Researcher: The target is the bacterial transcriptional repressor NrdR: MICPFCGRDHDRVIDSRSSDGGHVVRRRRQCEECSKRFTTYERVEETNRLVVVKRDGTRAPFNRENILKGVQSACGKRAIAEAAKTRLVDEVEEEIHKVYDREVDSRRIGELVASKLRDLDEIAYVRFASEYYQFRNVGDILNQLEELNTRVKDVREQGKLFEDGEAAKRKGR

The starting nanobody, numbered sequentially along its chain, is: QLQLVESGGGLVQAGGSMRLSCAASRNFGIGELGWHRQAPGKQRELVAKILVDETDYADSVKGRFTISRDNTKNTVYLQMNSLKVEDTAVYYCAAFYMLDWLPYWGQGTQVTVSS

A model of the two together, with the target as the first chain:
Amino acid sequence: MICPFCGRDHDRVIDSRSSDGGHVVRRRRQCEECSKRFTTYERVEETNRLVVVKRDGTRAPFNRENILKGVQSACGKRAIAEAAKTRLVDEVEEEIHKVYDREVDSRRIGELVASKLRDLDEIAYVRFASEYYQFRNVGDILNQLEELNTRVKDVREQGKLFEDGEAAKRKGR
Amino acid sequence: QLQLVESGGGLVQAGGSMRLSCAASRNFGIGELGWHRQAPGKQRELVAKILVDETDYADSVKGRFTISRDNTKNTVYLQMNSLKVEDTAVYYCAAFYMLDWLPYWGQGTQVTVSS
Repeated sequence: MICPFCGRDHDRVIDSRSSDGGHVVRRRRQCEECSKRFTTYERVEETNRLVVVKRDGTRAPFNRENILKGVQSACGKRAIAEAAKTRLVDEVEEEIHKVYDREVDSRRIGELVASKLRDLDEIAYVRFASEYYQFRNVGDILNQLEELNTRVKDVREQGKLFEDGEAAKRKGR
Repeated sequence: QLQLVESGGGLVQAGGSMRLSCAASRNFGIGELGWHRQAPGKQRELVAKILVDETDYADSVKGRFTISRDNTKNTVYLQMNSLKVEDTAVYYCAAFYMLDWLPYWGQGTQVTVSS
């Protein structure tokens, strides 16, 4: 490999040791041109990387940092811990790699992020969803907010109707 | 479609100041906004970016350049102070969106710094 001292590509390995539980090989090298010694670290390259199909139909490597940027932007000015954002991104990455083998549409990633944001913070969800639904006016935003409020209210009111104190009727929902 | 239009470029003396503006055709939303530049014969490089209120700068411009945004005007700015001849380039506004997994670019504005 290129010598860091003289720039020639002519060296030999003089020592090798395992490190990091056998996942890294530490090698001591000596340049045969300038005789100086230097250290290199070798690890297996990950070659099974998922590809994202972009909105324009082109492809790019999966990059969790792109998901993190979207989550951070949606959660901006919200009192949400960084650990919660990181955990959400980890879950998204894990689920995508579990379901998809070679490629995933960016819209599928967006849908999964939206679903998890909805559970984490409803305002962050609306911010994120504004790009997904391409809200063009206040009316579109209000419709989305009404749907969200209606779901929450319906669940609460449905619970009240079925939890009126008659145990025999509870299962007759 | 998001459209980005840069303005504010031109000729300036070394040591001078200039402010670039980038107007968007719609609200930026959750996009990561940035300024990039391309000097003659060089590759396009990131100059500054802003995500919500968090900013980041290339080492070559830290302390001299400031990125900011005004959501009410759908505009992102680059304030450039203590300009150097090396800052001469075409400056591009960019916005990246996770949902599309792709950036949007402006057409660029020329900045020329003379000695």

Modeller: All the structures and binding outcomes here are computed predictions, and none is a measurement.

Researcher: Assuming the Phe96 to Thr variant in CDR3 were built, would it beat the starting design at binding?

Modeller: Probably not; it is predicted to fall far short. The binder's Phe96 rests against Asn66 in a target helix. Threonine is much smaller and may leave that spot unsupported, but the variant cannot be placed reliably on the target. The starting design remains the incumbent.

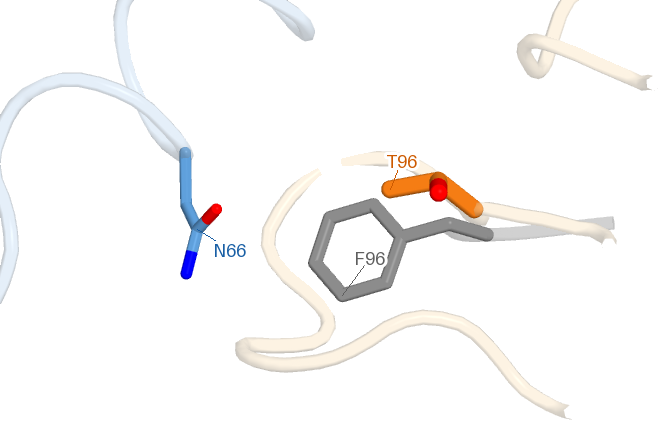
Phe96 to Thr beside target Asn66, with the old side chain gray, the new one orange and target residues blue. Dashes in these pictures mark polar contacts in a single prediction; the text follows the consensus of the predictions, so the two can differ.

Researcher: Would Glu32 to Phe in CDR1, with Met98 to Leu, Asp100 to Gln and Leu102 to Ala in CDR3, disrupt binding?

Modeller: Yes, predicted binding is severely disrupted. In the incumbent, Glu32 forms a salt bridge with target Lys69, and Met98 lies against target Ile67, Gly70 and Phe128. Asp100 pairs backbone to backbone with target Arg55, while Leu102 touches target Lys54. Phenylalanine cannot keep the salt bridge, but with no dependable structure and four substitutions, none can be singled out.

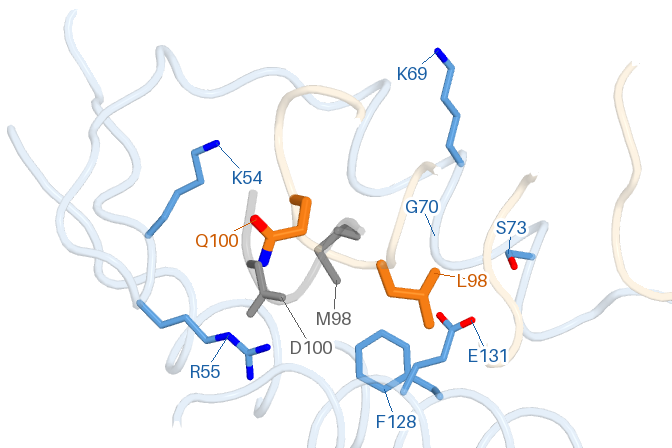
Met98 to Leu and Asp100 to Gln, with target Lys54, Arg55, Gly70 and Phe128.

Researcher: Describe the binding consequence of Leu102 to Ala alone.

Modeller: Decline, as modelled. Leucine leans on target Lys54, whereas alanine only grazes target Lys54, Ala60 and Asn66. The binder shifts: its Asp100 gains contacts, including hydrogen bonds to target Arg55 and Ser106, but Met98 leaves target Ile67, and Trp101 leaves the target's Val52 and Lys54. The lost packing may outweigh the new bonds here.

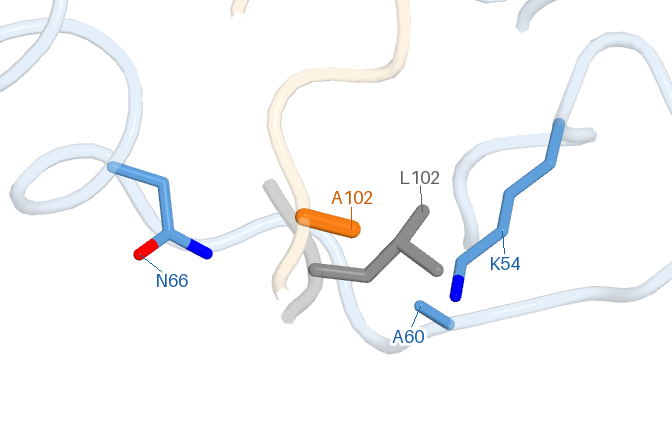
Leu102 to Ala near target Lys54, Ala60 and Asn66, with the old binder laid onto the new pose.

Researcher: Tell me whether Gly31 to Thr in CDR1 affects binding.

Modeller: It seems to: predicted binding weakens sharply. Gly31 only brushes target Ser73, and the variant has no trustworthy placement, so contacts don't explain this. The loop may need glycine's small size or backbone freedom.

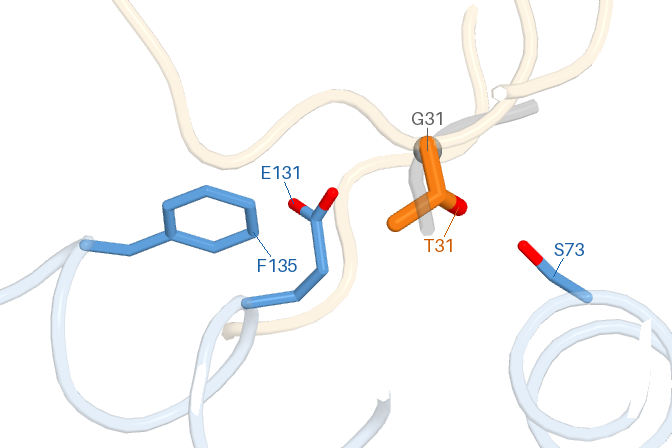
Gly31 to Thr, with target Ser73, Glu131 and Phe135.

Researcher: Would a variant with Ile30 to Gln, Asp53 to Pro, Phe96 to Leu and Met98 to Pro, spanning all three CDRs, beat the incumbent?

Modeller: Probably not; it is expected to be far worse. Ile30 sits against target Ser73, Phe128 and Glu131, while Asp53 scarcely reaches target Lys77. The variant also replaces the side chains at 96 and 98 that meet the target's helices, and no clear binding arrangement emerges. Lost hydrophobic contact or loops constrained by proline could be responsible.

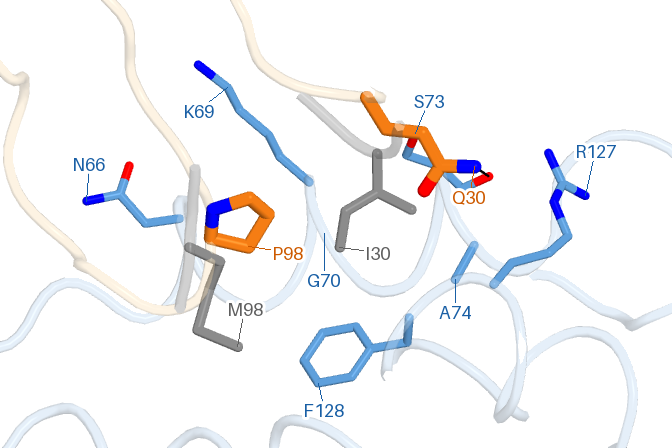
Met98 to Pro and Ile30 to Gln, with target Gly70, Ser73 and Phe128.

Researcher: Would Trp101 to Leu in CDR3 disrupt binding?

Modeller: Yes, heavily, according to the prediction. Trp101 spans the target's Val52, Lys54, Phe62, Asn63, Asn66, Ile67 and Ile109. The variant's contacts are uncertain, but leucine, though hydrophobic, probably cannot cover what the broad indole ring does.

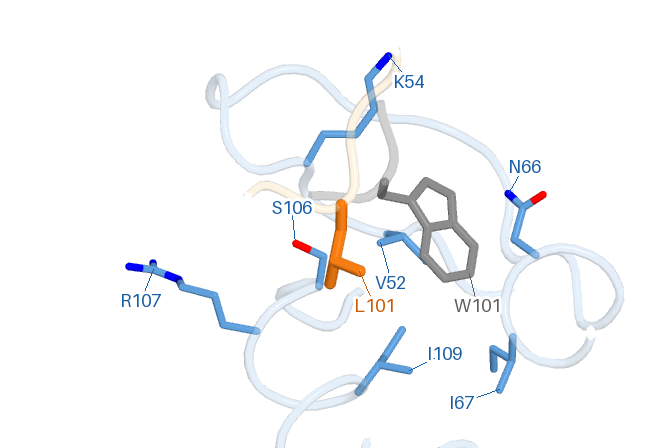
Trp101 to Leu laid onto the earlier design's pose, with the target's Val52, Lys54, Ile67 and Ile109.

Researcher: What follows from Phe28 to Ser in CDR1, with Leu99 to Ile, Leu102 to Ala and Pro103 to Thr in CDR3?

Modeller: Improvement, by prediction, so this becomes the incumbent. Phe28 and Pro103 make no lasting contact, whereas Ser28 skims target Glu131 and Gln134, and Thr103 hydrogen-bonds to target Asn66. Residue 99 trades target Phe128 and Glu131 for Arg55 and Gln134, keeping Tyr132 and Ser106.

The binder also shifts. Its Gly29 backbone bonds to target Glu131, Gln1 meets target Asp56 and Phe96 meets target Lys69, while Met98, Asp100 and Trp101 give up some earlier packing. The new hydrogen bonds may help, but no single substitution earns the credit. Ala102, unfavorable alone, is carried forward with the rest.

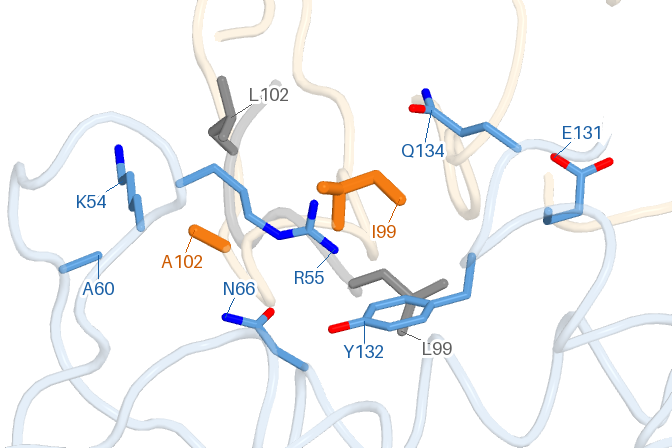
Leu99 to Ile and Leu102 to Ala, with target Lys54, Arg55, Tyr132 and Gln134.

Researcher: Tell me whether the binder's Val52 to Thr in CDR2, with Met98 to Gln, Ile99 to Phe and Asp100 to Tyr, affects binding.

Modeller: It seems to: modelled binding weakens greatly. The binder's Val52 hardly meets target Ser73, but the others are well engaged: Met98 with target Phe128, Glu131 and Tyr132, Ile99 with target Arg55, Tyr132 and Gln134, and Asp100 with target Lys54 and Arg55. A polar amide and two bulky rings may suit this stretch poorly, though there is no reliable structure to show it.

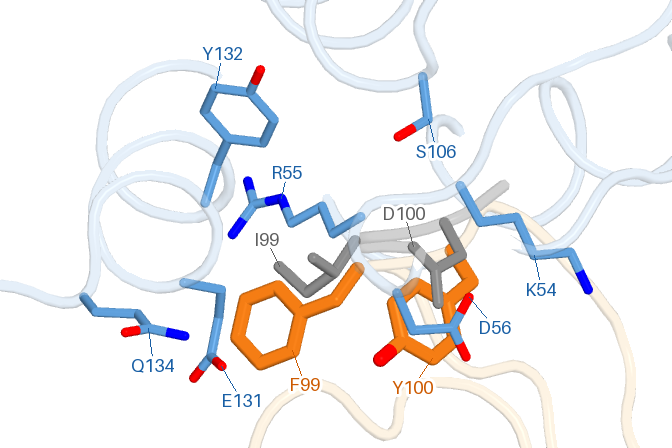
Ile99 to Phe and Asp100 to Tyr, with target Lys54, Arg55, Tyr132 and Gln134.

Researcher: If the binder's Val52 to Asn variant were built, would it beat the incumbent?

Modeller: Most likely, yes; it is predicted to bind better and becomes the incumbent. Where valine only grazes target Ser73, asparagine hydrogen-bonds to the backbone of target Gln72. An amide suits an accessible backbone group on a helix, which may be the benefit in this setting.

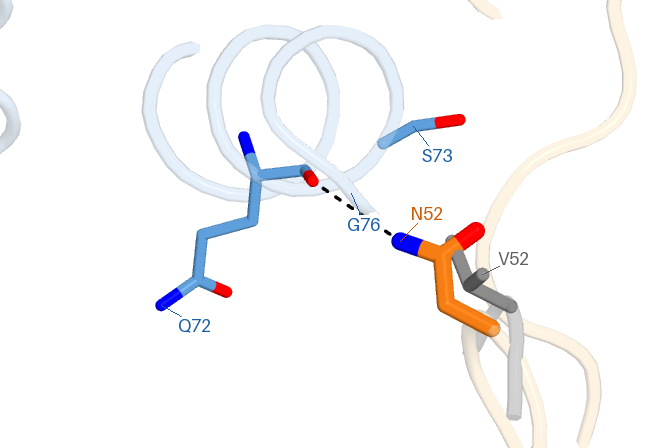
Binder Val52 to Asn, with target Gln72, Ser73 and Gly76.

Researcher: Would Phe96 to Thr disrupt binding on this incumbent?

Modeller: No, it enhances predicted binding and is kept. Phenylalanine contacts target Asn66, Lys69 and Gly70, and threonine retains only Lys69. The binder's Ser28 settles against target Glu131 as Met98 leaves it, and the binder's Lys49 comes near the similarly charged target Lys69. These contacts don't readily explain a gain. The same substitution is very damaging in the starting design, so perhaps the shifted binder, with Thr103 now holding target Asn66, no longer needs the ring.

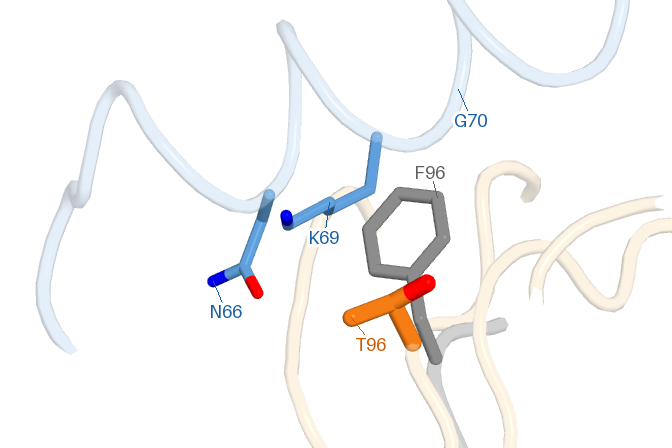
Phe96 to Thr, with target Asn66, Lys69 and Gly70.

Researcher: Give me a verdict on Glu32 to Asp, Thr96 to Leu, Ala102 to Phe and Thr103 to Ile together.

Modeller: Decline, in the prediction. Leu96 adds contact with target Asn66, and Phe102 lies on target Lys54 and Ala60. However, the shorter Asp32 loses the salt bridge to target Lys69, and Ile103 touches target Asn66 without threonine's hydrogen bond. Added packing seems not to repay the lost polar interactions, although the effects can't be separated.

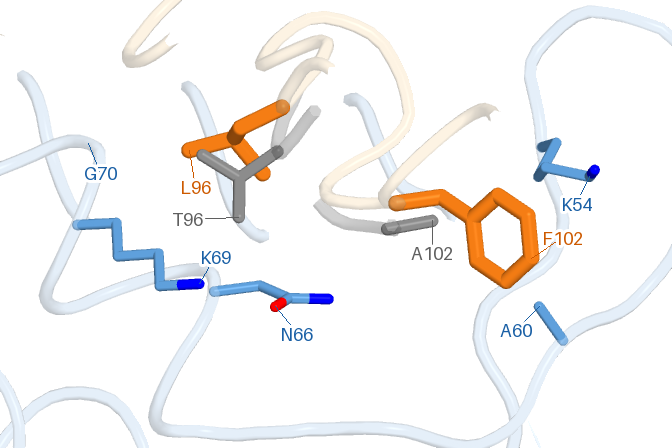
Thr96 to Leu and Ala102 to Phe, with target Lys54, Ala60, Asn66 and Lys69.

Researcher: Tell me whether Ile99 to Asp affects binding.

Modeller: It seems to: computed binding weakens. Isoleucine rests on target Arg55 and Tyr132. Aspartate leaves the tyrosine and gains a salt bridge and a backbone hydrogen bond with the arginine, yet the binder's neighboring Asp100 loses its bond to that arginine's backbone. That loss, or the cost of putting two carboxylates side by side, may exceed the gain.

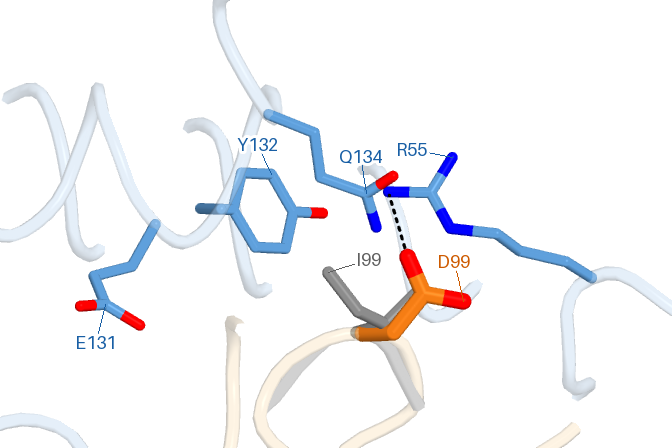
Ile99 to Asp, with target Arg55, Glu131, Tyr132 and Gln134.

Researcher: Assuming Ile99 to Pro were built, would it beat the incumbent?

Modeller: Probably not; they are predicted to be about even, so Ile99 stays. Proline keeps contact with target Arg55 and makes backbone hydrogen bonds to it and to target Ser106. It also leaves target Tyr132, so that loss alone is unlikely to explain aspartate's result. Unlike aspartate, proline adds no charge and spares the bond made by the binder's Asp100.

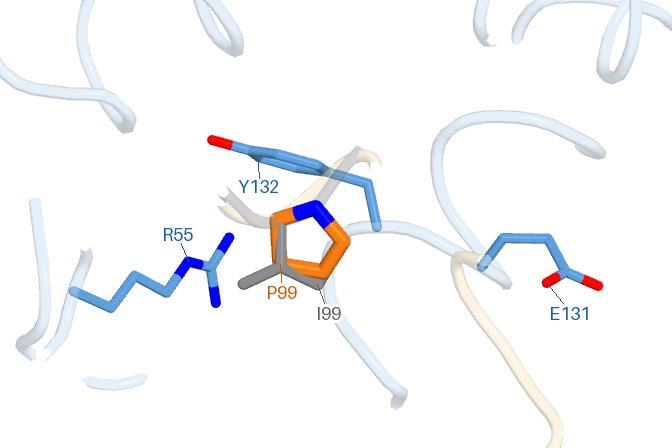
Ile99 to Pro, with target Arg55, Glu131 and Tyr132.

Researcher: Would Trp101 to Asn disrupt binding?

Modeller: Yes, the expected loss is large. In this incumbent, Trp101 nestles among target Ile67, Ser106, Ile109, Gly110, Val113, Phe128 and Tyr132, and hydrogen-bonds to the Ser106 backbone. Asparagine keeps a backbone bond to target Asn66 but lies by the target's Val52 and Asn63, bonding to the latter. The binder shifts, losing Gly29's bond to target Glu131 and Ile99's contact with target Arg55. As with leucine, the likely problem is too small a side chain for a large, mostly hydrophobic site.

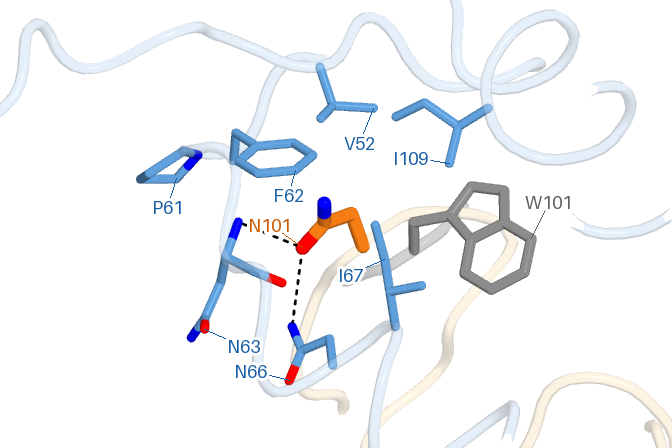
Trp101 to Asn, with the target's Val52, Asn63, Asn66, Ile67 and Ile109.

Researcher: Describe the binding consequence of the binder's Asn52 to Val.

Modeller: None, as far as the prediction shows, and Asn52 stays. Valine keeps contact with target Gly76 but loses target Ser73 and the hydrogen bond to target Gln72. Asparagine's earlier advantage therefore seems to depend on context, since it is not evident with Thr96 in the binder.

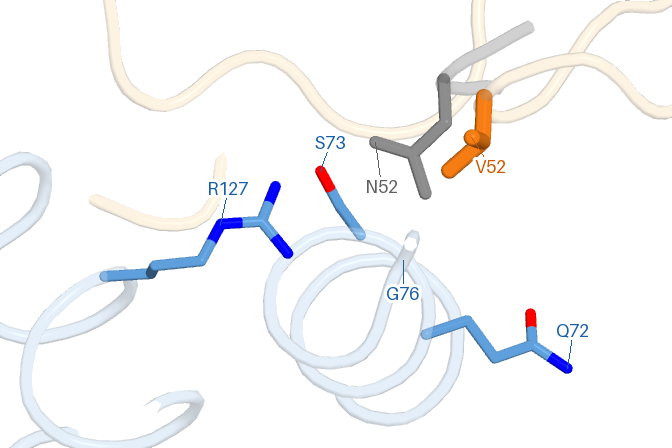
Binder Asn52 to Val, with target Gln72, Ser73 and Gly76.

Researcher: Do Leu51 to Ile and Asn52 to Tyr in CDR2, with Asp100 to Pro and Tyr104 to Arg in CDR3, affect binding?

Modeller: They seem to: predicted binding is far weaker, with no credible placement. Leu51 and Asn52 line the target helix around Gln72. Asp100 and Tyr104 both touch target Lys54, and hydrogen-bond to target Arg55 and Lys54 respectively. Proline removes a bonding side chain and arginine could repel the lysine, but any of the substitutions might contribute.

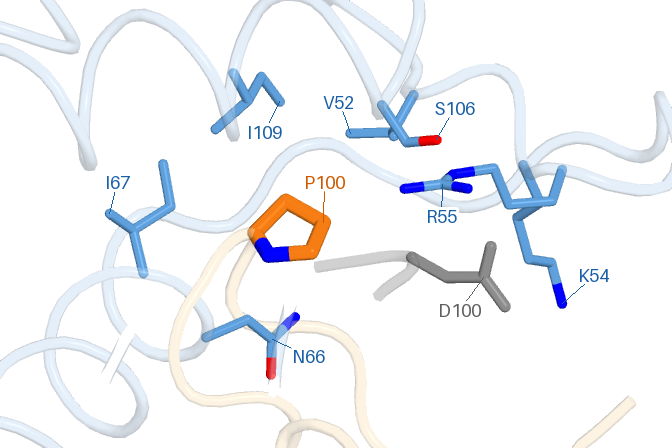
Asp100 to Pro laid onto the earlier design's pose, with target Lys54, Arg55 and Ser106.

Researcher: Would a Gly29 to Arg variant in CDR1 beat the incumbent?

Modeller: Probably not; it is modelled as falling short. Arginine lies against target Glu131 and Gln134 without forming a salt bridge. Glycine's backbone hydrogen bond to that glutamate disappears, as does the binder's Ser28 contact with it. CDR3 gains contacts with target Asn66, Gly70 and Ser106, but these apparently don't replace CDR1's close approach.

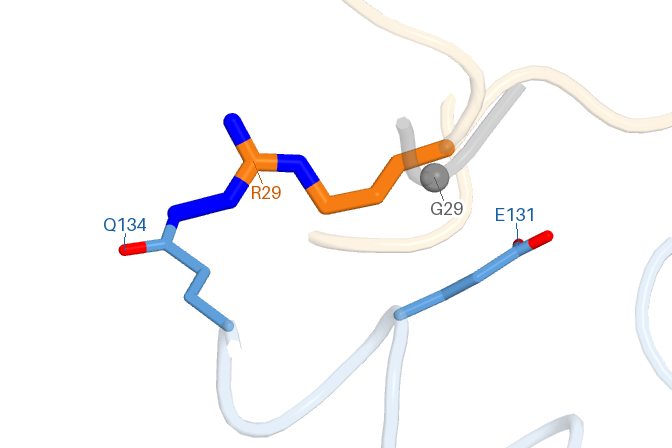
Gly29 to Arg, with target Glu131 and Gln134.

Researcher: Would Ser28 to Lys disrupt binding?

Modeller: No, predicted binding looks undisturbed, and the incumbent stands. Lysine keeps serine's contact with target Glu131 and adds target Gln134, again with no salt bridge. A positive charge near an acidic residue does not guarantee a useful pairing.

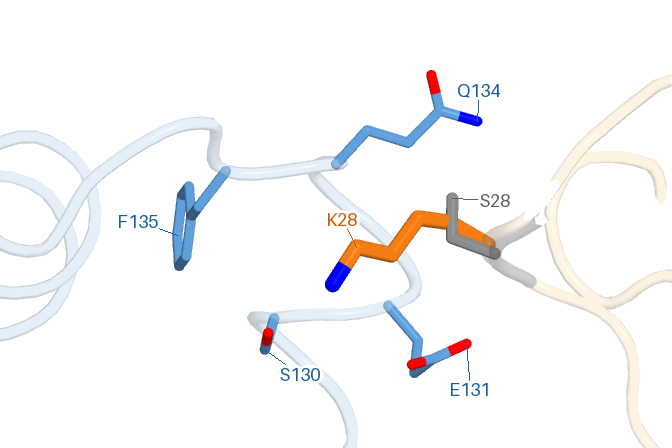
Ser28 to Lys, with target Ser130, Glu131, Gln134 and Phe135.

Researcher: Which design is best overall?

Modeller: The binder carrying Phe28 to Ser, Val52 to Asn, Phe96 to Thr, Leu99 to Ile, Leu102 to Ala and Pro103 to Thr. It is predicted to bind far better than the start, with a confidently modelled interface. Its sequence is: QLQLVESGGGLVQAGGSMRLSCAASRNSGIGELGWHRQAPGKQRELVAKILNDETDYADSVKGRFTISRDNTKNTVYLQMNSLKVEDTAVYYCAATYMIDWATYWGQGTQVTVSS

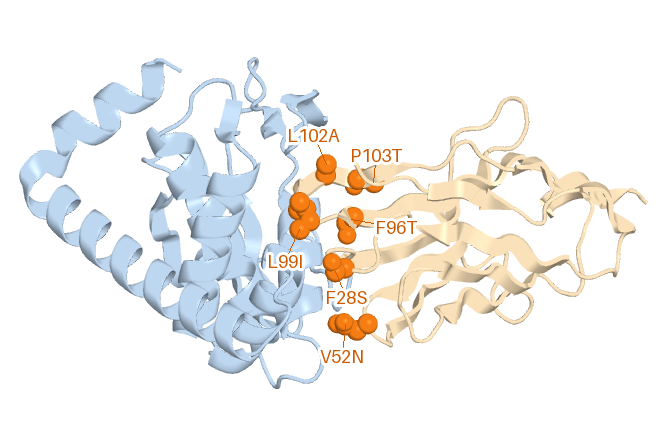
The final complex, with the target pale blue, the binder pale orange and side chains that differ from the start as orange spheres.

Researcher: What does this target want from a binder?

Modeller: Above all, the predictions favor tryptophan at binder position 101, filling the hydrophobic site around target Ile67, Ile109, Val113, Phe128 and Tyr132, with the binder's Met98 alongside. Around it, the favored design has well-placed polar groups: Glu32 reaching target Lys69, Asp100 bonding to the target's Arg55 backbone, Thr103 to target Asn66 and Tyr104 to target Lys54. Those four and Met98 change only in combinations, so their individual worth is uncertain.

The predictions also favor glycine at binder positions 29 and 31, and uncharged isoleucine or proline at 99. Position 28 accepts serine or lysine, and 52 accepts asparagine or valine in the final setting. Threonine at 96 helps only in the remodelled interface, and alanine at 102 is unfavorable when introduced alone. They argue against shrinking Trp101, enlarging those glycines or putting aspartate at 99, even when the replacement makes new contacts.